# Mutating a minibinder against a DUF488 domain-containing protein

The target is a DUF488 domain-containing protein from Planctomycetota.

Target sequence: MSVGIKTKSIYDEGTPGEGFRLLVMRRWPRGIRKTRIDEWDRDLSPSLGLLNDWIKKKIHFKEFKKRYVNEMRGSLQRQKIQLLAERAEKETIILLCHEEEDTYCHRKMLKELIDKCR

Starting binder sequence: QHSLAHVRAVEESYLAMMDEDDAAAFLVMVPPPEEPGVSPEQVMAAMRKFMRKYMRRKRREQQQ

The two are predicted to dock like this:
Amino acid sequence: MSVGIKTKSIYDEGTPGEGFRLLVMRRWPRGIRKTRIDEWDRDLSPSLGLLNDWIKKKIHFKEFKKRYVNEMRGSLQRQKIQLLAERAEKETIILLCHEEEDTYCHRKMLKELIDKCR
Amino acid sequence: QHSLAHVRAVEESYLAMMDEDDAAAFLVMVPPPEEPGVSPEQVMAAMRKFMRKYMRRKRREQQQ
């Protein structure tokens, strides 16, 4: 297995030894047992306000990405991203959220941020 | 020894070189100069560290 950051839907099947499973959601995903997750991190997920604006289609993806990236500039978020970048040199970390595909999901944006900090 | 104005000018210069995704990573790795407890020297050091990684990555991309 290659080390680094991977992304996956929490609703996709897990495999033993796939990596450190980091859930990046504000609310716990329906139907998911705690044993599916190694750590739950709300601070690296979009704020509730940003999620609400996105879900209600008040903003397009470009604005969603801009605001999400700006939220990740917080002192706590920067510290966590820097630590994840260090860990990803030595282990596989799987970023999980509920979206089926990466295309318009914060887990892909977060992976890109971490990879550029390596 | 760096003034705040100098640090901001250097930051603006580097950001102008970057696409949106690289700029986002820069701003994650480099603390804002106005953040409490952060000296201009610490911001400059963080910028130099990021720029070394950024330039290394860009050189690799050009060689492909």

Every structure and outcome here comes from computation, and none has been checked by experiment.

## Round 1

Two mutations change the binder's second helix: valine 28 to isoleucine and methionine 29 to phenylalanine. Val28 rests against the target's Arg78 and Ile81, with a backbone hydrogen bond to Gln82, while Met29 touches Gln82 and Cys117.

The variant is predicted to bind more tightly and becomes the parent sequence. Ile28 keeps the old contacts and also reaches the target's Met72, Arg73 and Leu113, and Phe29 adds Ile81 and Ala85. Together they probably bury more nonpolar surface, though their shares cannot be separated.

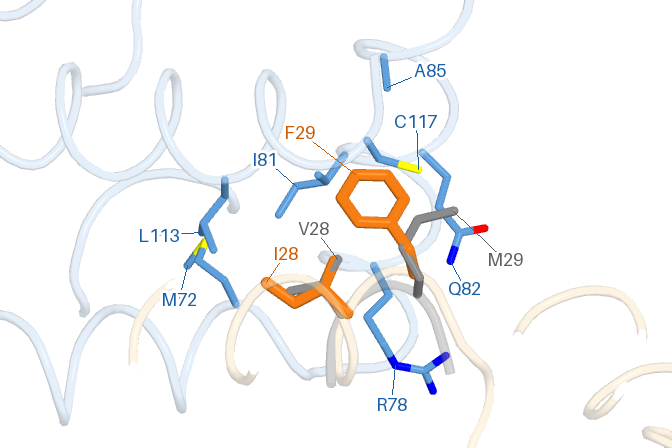
Ile28 and Phe29 near Met72, Ile81, Gln82 and Cys117, with old side chains gray, new ones orange and target residues blue. Each close-up shows one of several predicted models, with close polar atoms joined by dashes; the description keeps to bonds found in a majority of the models.

## Round 2

The mutation is phenylalanine 29 to valine, removing a ring that lies against the target's Ile81, Gln82, Ala85 and Cys117.

This gives a poorer predicted binder. Val29 touches only Cys117, and the binder's Arg57 loses its hold on the target's Lys116. Valine seems too short to cover this patch.

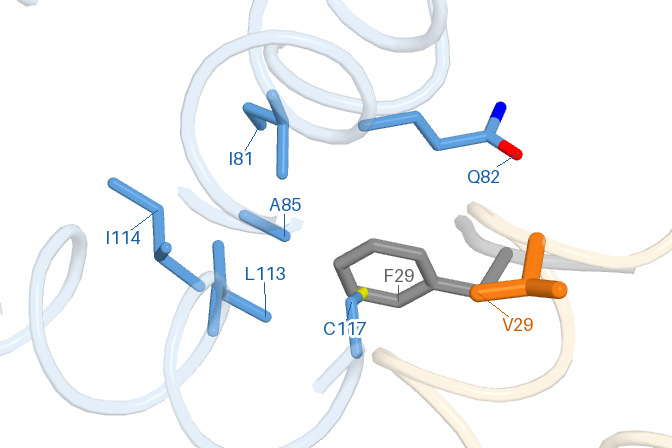
Phenylalanine 29 to valine, beside the target's Ile81, Gln82, Ala85 and Cys117.

## Round 3

This round pairs aspartate 21 to serine with glutamate 35 to tyrosine. Asp21 forms a salt bridge with the target's Lys65, and Glu35, in a binder loop, forms one with Arg78.

The pair is predicted to bind more weakly. Ser21 only grazes the target's Lys116, and Tyr35 brushes Arg73, Ser75 and Arg78. Losing two charge pairs on a basic surface is the likely cost.

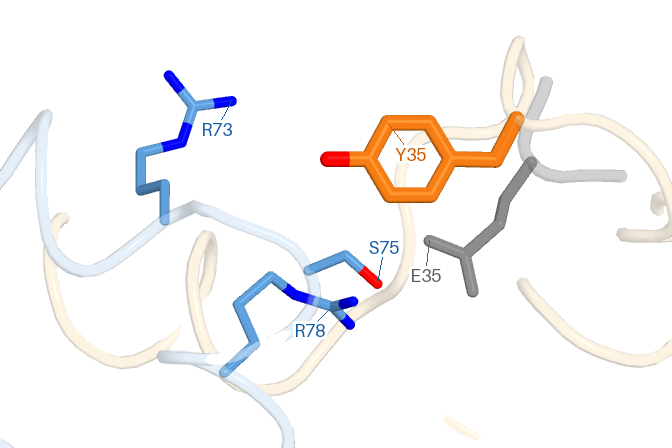
Glutamate 35 to tyrosine, near the target's Arg73, Ser75 and Arg78.

## Round 4

Next comes alanine 24 to arginine, in the second helix. The small alanine makes only slight contact with the target's Val69 and Leu113.

The variant is a much poorer predicted binder and cannot be placed reliably on the target. Arginine may be too bulky for this gap, and its charge would lie near the target's Lys65 and Lys66.

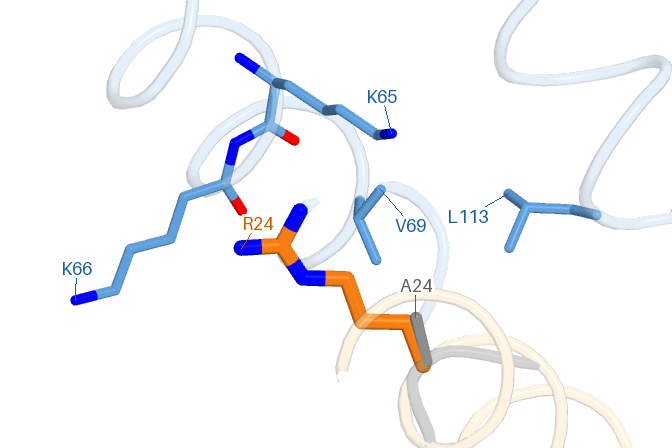
Alanine 24 to arginine, laid onto the parent's pose near the target's Lys65, Lys66, Val69 and Leu113.

## Round 5

In the binder's first helix, the mutation is glutamate 11 to alanine. Glu11 has no consistent contact with the target.

Tighter binding is predicted, and Ala11 joins the parent sequence. It has no consistent contact either, so the interface does not explain the gain. Alanine favors helices and might steady the binder's fold.

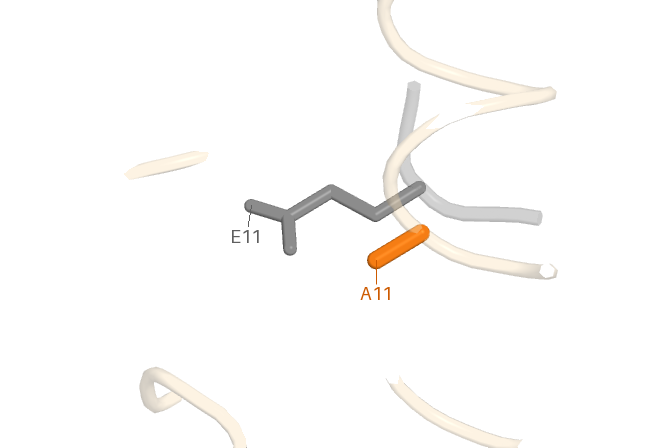
Glutamate 11 to alanine, with no target residue close enough to draw.

## Round 6

Changing leucine 27 to serine shortens a binder side chain that leans on the target's Arg73.

Predicted binding is essentially unchanged, and the parent keeps leucine. Ser27 still touches Arg73 and now hydrogen-bonds to it, perhaps making up for the smaller nonpolar surface.

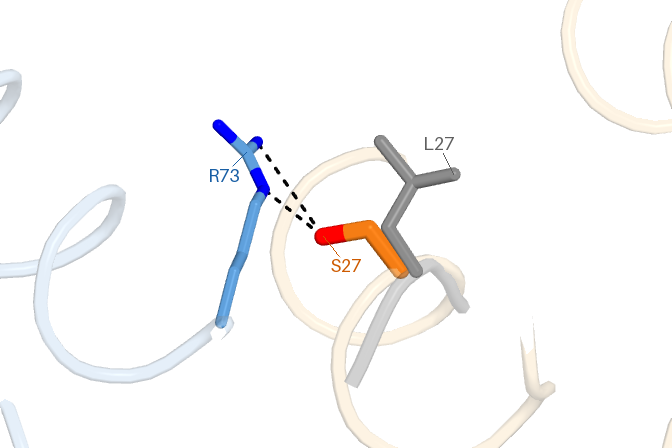
Leucine 27 to serine, next to the target's Arg73.

## Round 7

Here the mutation is phenylalanine 29 to histidine. In the current parent, the phenyl ring touches the target's Ile81, Gln82, Ala85, Ile114 and Cys117.

The variant is predicted to bind much more weakly. His29 hydrogen-bonds to the backbone of the target's Leu113 but packs only against Cys117. A smaller, polar ring appears ill suited to this largely nonpolar patch.

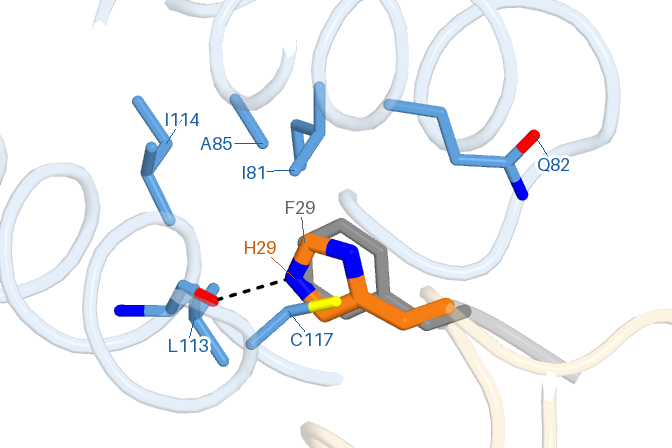
Phenylalanine 29 to histidine, among the target's Ile81, Leu113, Ile114 and Cys117.

## Round 8

Mutating arginine 57 to glutamate reverses a charge in the binder's third helix. Arg57 lies along the target's Lys116, despite their like charges, and hydrogen-bonds to its backbone.

The result is a far poorer predicted binder. Glu57 makes no lasting contact, and the binder's Phe29 slips off the target's Ile81, Gln82 and Ala85. Arginine's reach and its ability to donate a hydrogen bond probably matter more than the nearby positive charge.

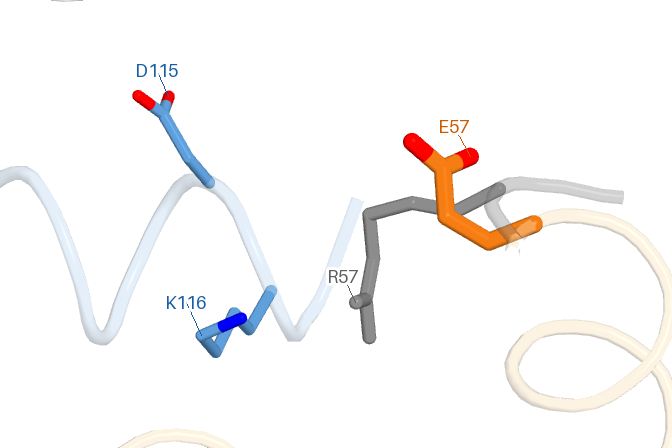
Arginine 57 to glutamate, near the target's Asp115 and Lys116.

## Round 9

Also in the third helix, lysine 53 to leucine replaces a residue that rests on the target's Cys117.

This variant is a better predicted binder, so Leu53 is carried forward. It contacts both Cys117 and Arg118 at the end of the target chain, where a nonpolar side chain plausibly fits better than a positive one. The gain comes even though the binder's Phe29 stops packing against the target's Ile81, Gln82 and Ala85.

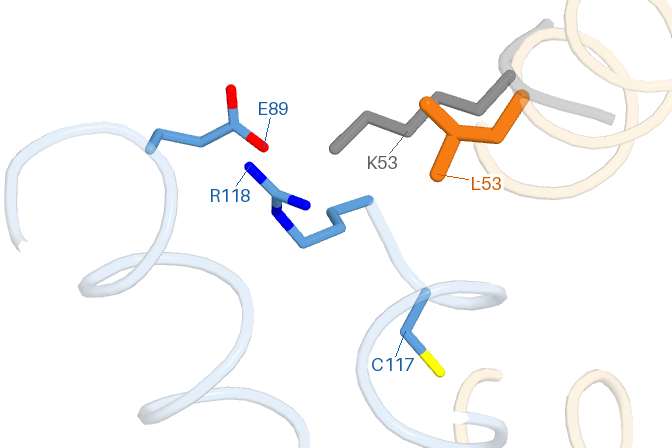
Lysine 53 to leucine, with the target's Glu89, Cys117 and Arg118.

## Round 10

Two large rings enter through valine 30 to tryptophan and arginine 57 to tryptophan. Val30, in a loop, just brushes the target's Arg78, while Arg57 holds the side chain and backbone of Lys116.

Much weaker binding is predicted, with no dependable arrangement of the complex. Losing arginine's contacts could be enough, as round 8 suggests, but crowding by either ring may contribute.

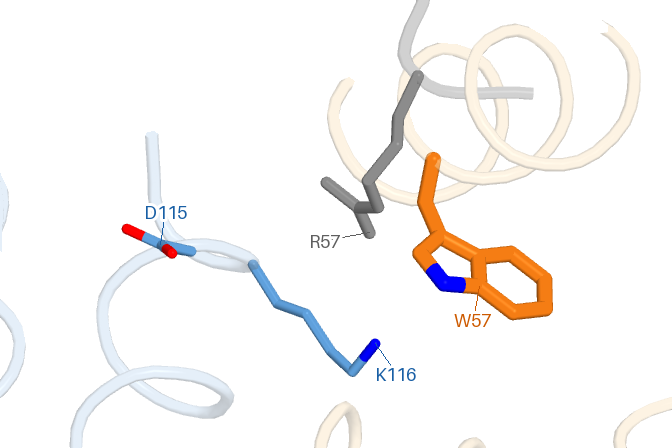
Arginine 57 to tryptophan, by the target's Asp115 and Lys116.

## Round 11

This round combines leucine 27 to glutamate with phenylalanine 29 to methionine. Leu27 touches the target's Arg73, and Phe29 touches Cys117 and makes a backbone hydrogen bond with Gln82.

The combination is predicted to bind more weakly. Glu27 gains a salt bridge to the target's Arg73 and a backbone hydrogen bond with Arg78, but Met29 keeps only Cys117, and the binder's Ile28 leaves the target's Met72 and Arg73. The new polar contacts apparently do not repay these losses.

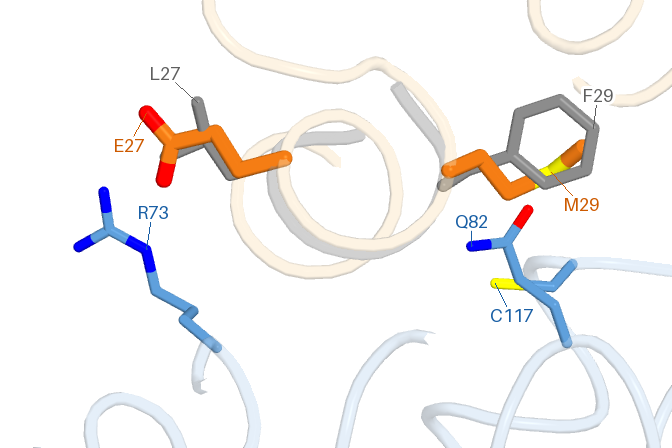
Leucine 27 to glutamate and phenylalanine 29 to methionine, with the target's Arg73, Gln82 and Cys117.

## Round 12

The mutations are glutamate 35 to histidine and leucine 53 to alanine. Glu35 pairs with the target's Arg78, and Leu53 covers Cys117 and Arg118.

Together they make a much poorer predicted binder. His35 scarcely reaches the target's Arg78 and Ala53 retains only Cys117, although the binder's Phe29 recovers its wider packing. Either the lost salt bridge or the lost bulk could be responsible.

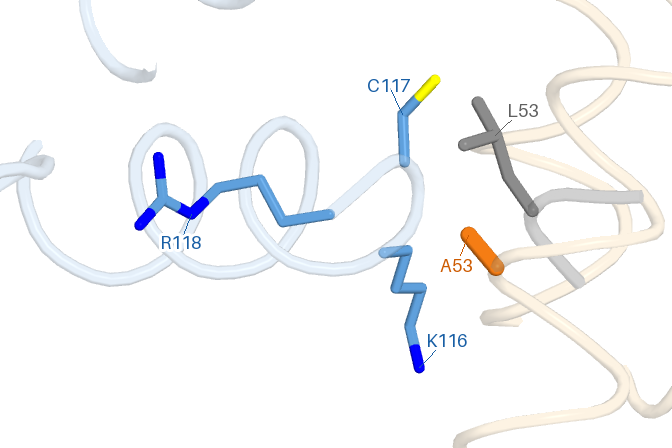
Leucine 53 to alanine, beside the target's Lys116, Cys117 and Arg118.

## Round 13

Isoleucine 28 to threonine is tried with leucine 53 to glutamate. Ile28 nestles among the target's Met72, Arg73, Arg78, Ile81 and Leu113, and Leu53 lies on Cys117 and Arg118.

The variant is predicted to bind far more weakly, and its position on the target is uncertain. Both mutations put polar groups where nonpolar ones pack, a likely cause that cannot be pinned on either alone.

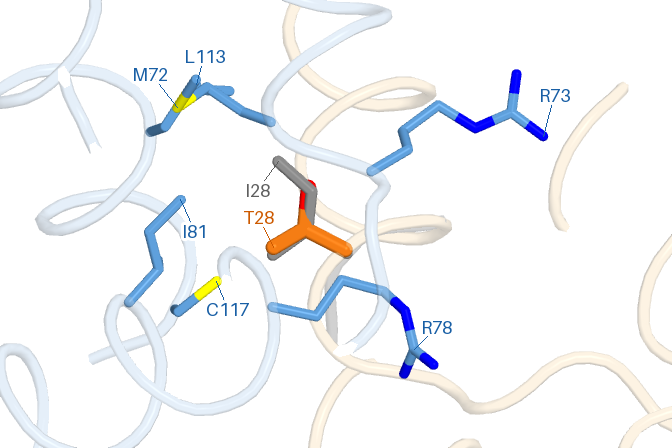
Isoleucine 28 to threonine, laid onto the parent's pose among the target's Met72, Arg78, Ile81 and Leu113.

## Round 14

The mutation phenylalanine 29 to histidine returns, now in a parent containing Leu53. Here Phe29 touches the target's Cys117 and has a backbone hydrogen bond with Gln82.

Weaker binding is predicted, though the drop is smaller than in round 7. His29 contacts the target's Ile81, Gln82 and Cys117 and hydrogen-bonds to the backbone of Leu113. These added contacts do not explain a loss, but burying a polar ring might.

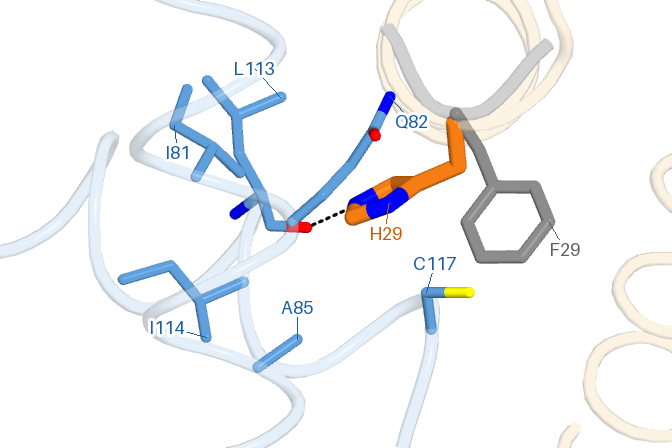
Phenylalanine 29 to histidine, near the target's Ile81, Gln82, Leu113 and Cys117.

## Round 15

With leucine 53 to isoleucine, a methyl branch moves on the side chain facing the target's Cys117 and Arg118.

The variant is predicted to bind about as tightly as the parent, which keeps leucine. Ile53 touches the same two residues, suggesting that size and nonpolar character count for more than exact shape.

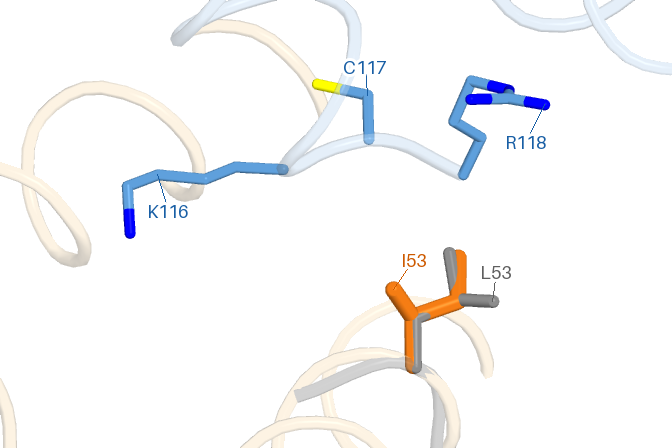
Leucine 53 to isoleucine, alongside the target's Lys116, Cys117 and Arg118.

## Round 16

The single mutation glutamate 35 to isoleucine replaces the binder's salt-bridge partner for the target's Arg78.

This is a far poorer predicted binder, for which no convincing complex emerges. Isoleucine cannot pair with arginine's charge, and the lost bridge may also underlie rounds 3 and 12.

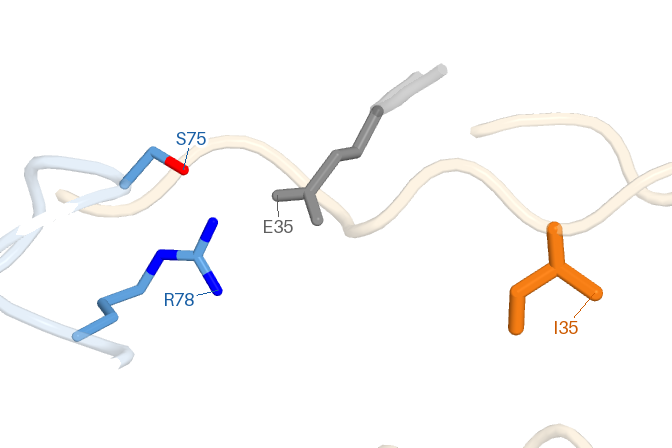
Glutamate 35 to isoleucine, laid onto the parent's pose near the target's Ser75 and Arg78.

## Round 17

Isoleucine 28 to serine comes with leucine 53 to glutamine. Ile28 fills the space among the target's Met72, Arg73, Arg78, Ile81 and Leu113, while Leu53 meets Cys117 and Arg118.

The pair is predicted to bind much more weakly, and no reliable binding mode is found. Neither new residue is charged, so lost nonpolar packing is the simplest reading of both this round and round 13.

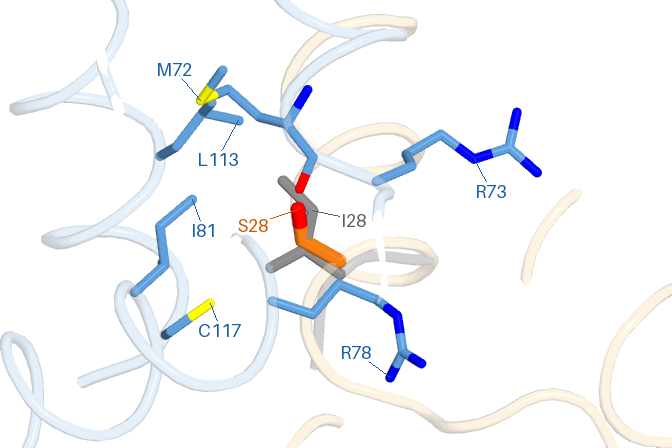
Isoleucine 28 to serine, laid onto the parent's pose beside the target's Met72, Arg73, Ile81 and Leu113.

## Round 18

The mutation is arginine 57 to valine. Arg57 stretches along the target's Lys116 and hydrogen-bonds to its backbone.

Binding is predicted to be far weaker, and the binder has no well-defined placement. Valine's side chain is short and, like glutamate's, cannot donate that hydrogen bond, which probably accounts for the loss.

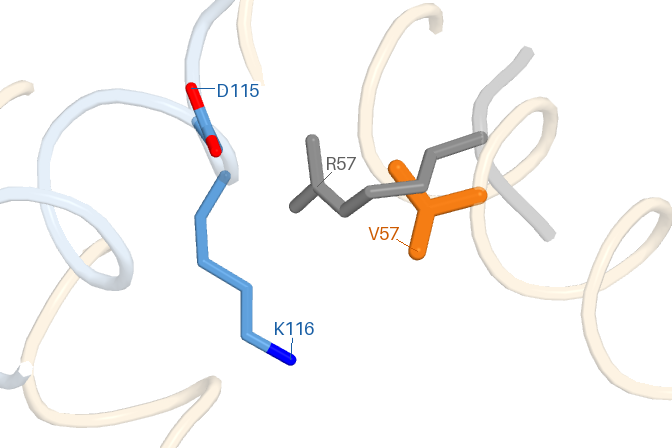
Arginine 57 to valine, near the target's Asp115 and Lys116.

## What the predictions favor

The best design is the parent sequence from round 9, carrying Ala11, Ile28, Phe29 and Leu53. It is predicted to bind much more tightly than the starting design, with a confidently modelled interface.

Final binder sequence: QHSLAHVRAVAESYLAMMDEDDAAAFLIFVPPPEEPGVSPEQVMAAMRKFMRLYMRRKRREQQQ

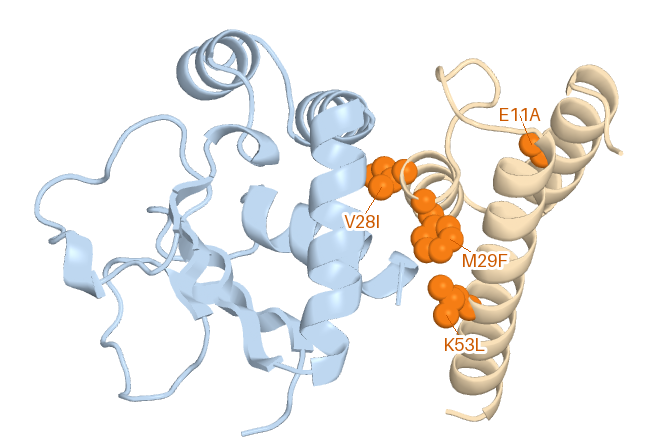
The final complex, with the target pale blue, the binder pale orange and the mutated side chains as orange spheres.

The predictions favor a nonpolar center. The binder's Ile28 fills the site around the target's Met72, Ile81 and Leu113, Phe29 lies on Cys117, and leucine or isoleucine at 53 covers Cys117 and Arg118. Smaller or polar residues at 29 fare worse, as they do at 28 and 53, although those are tested only in pairs.

Around this center, the target's basic residues call for acidic partners: binder Glu35 for Arg78, Asp21 for Lys65 and Asp22 for Lys116. Only Glu35 is tested alone, and Asp22 is never varied. Binder position 57 favors arginine, probably for its reach to the backbone of the target's Lys116.

Elsewhere on the binder, position 27 accepts leucine or serine, and alanine is preferred to glutamate at 11, away from the interface. The predictions argue against arginine at the close-set position 24, against replacing Glu35 or Arg57, and against giving up nonpolar side chains at the center to gain polar contacts.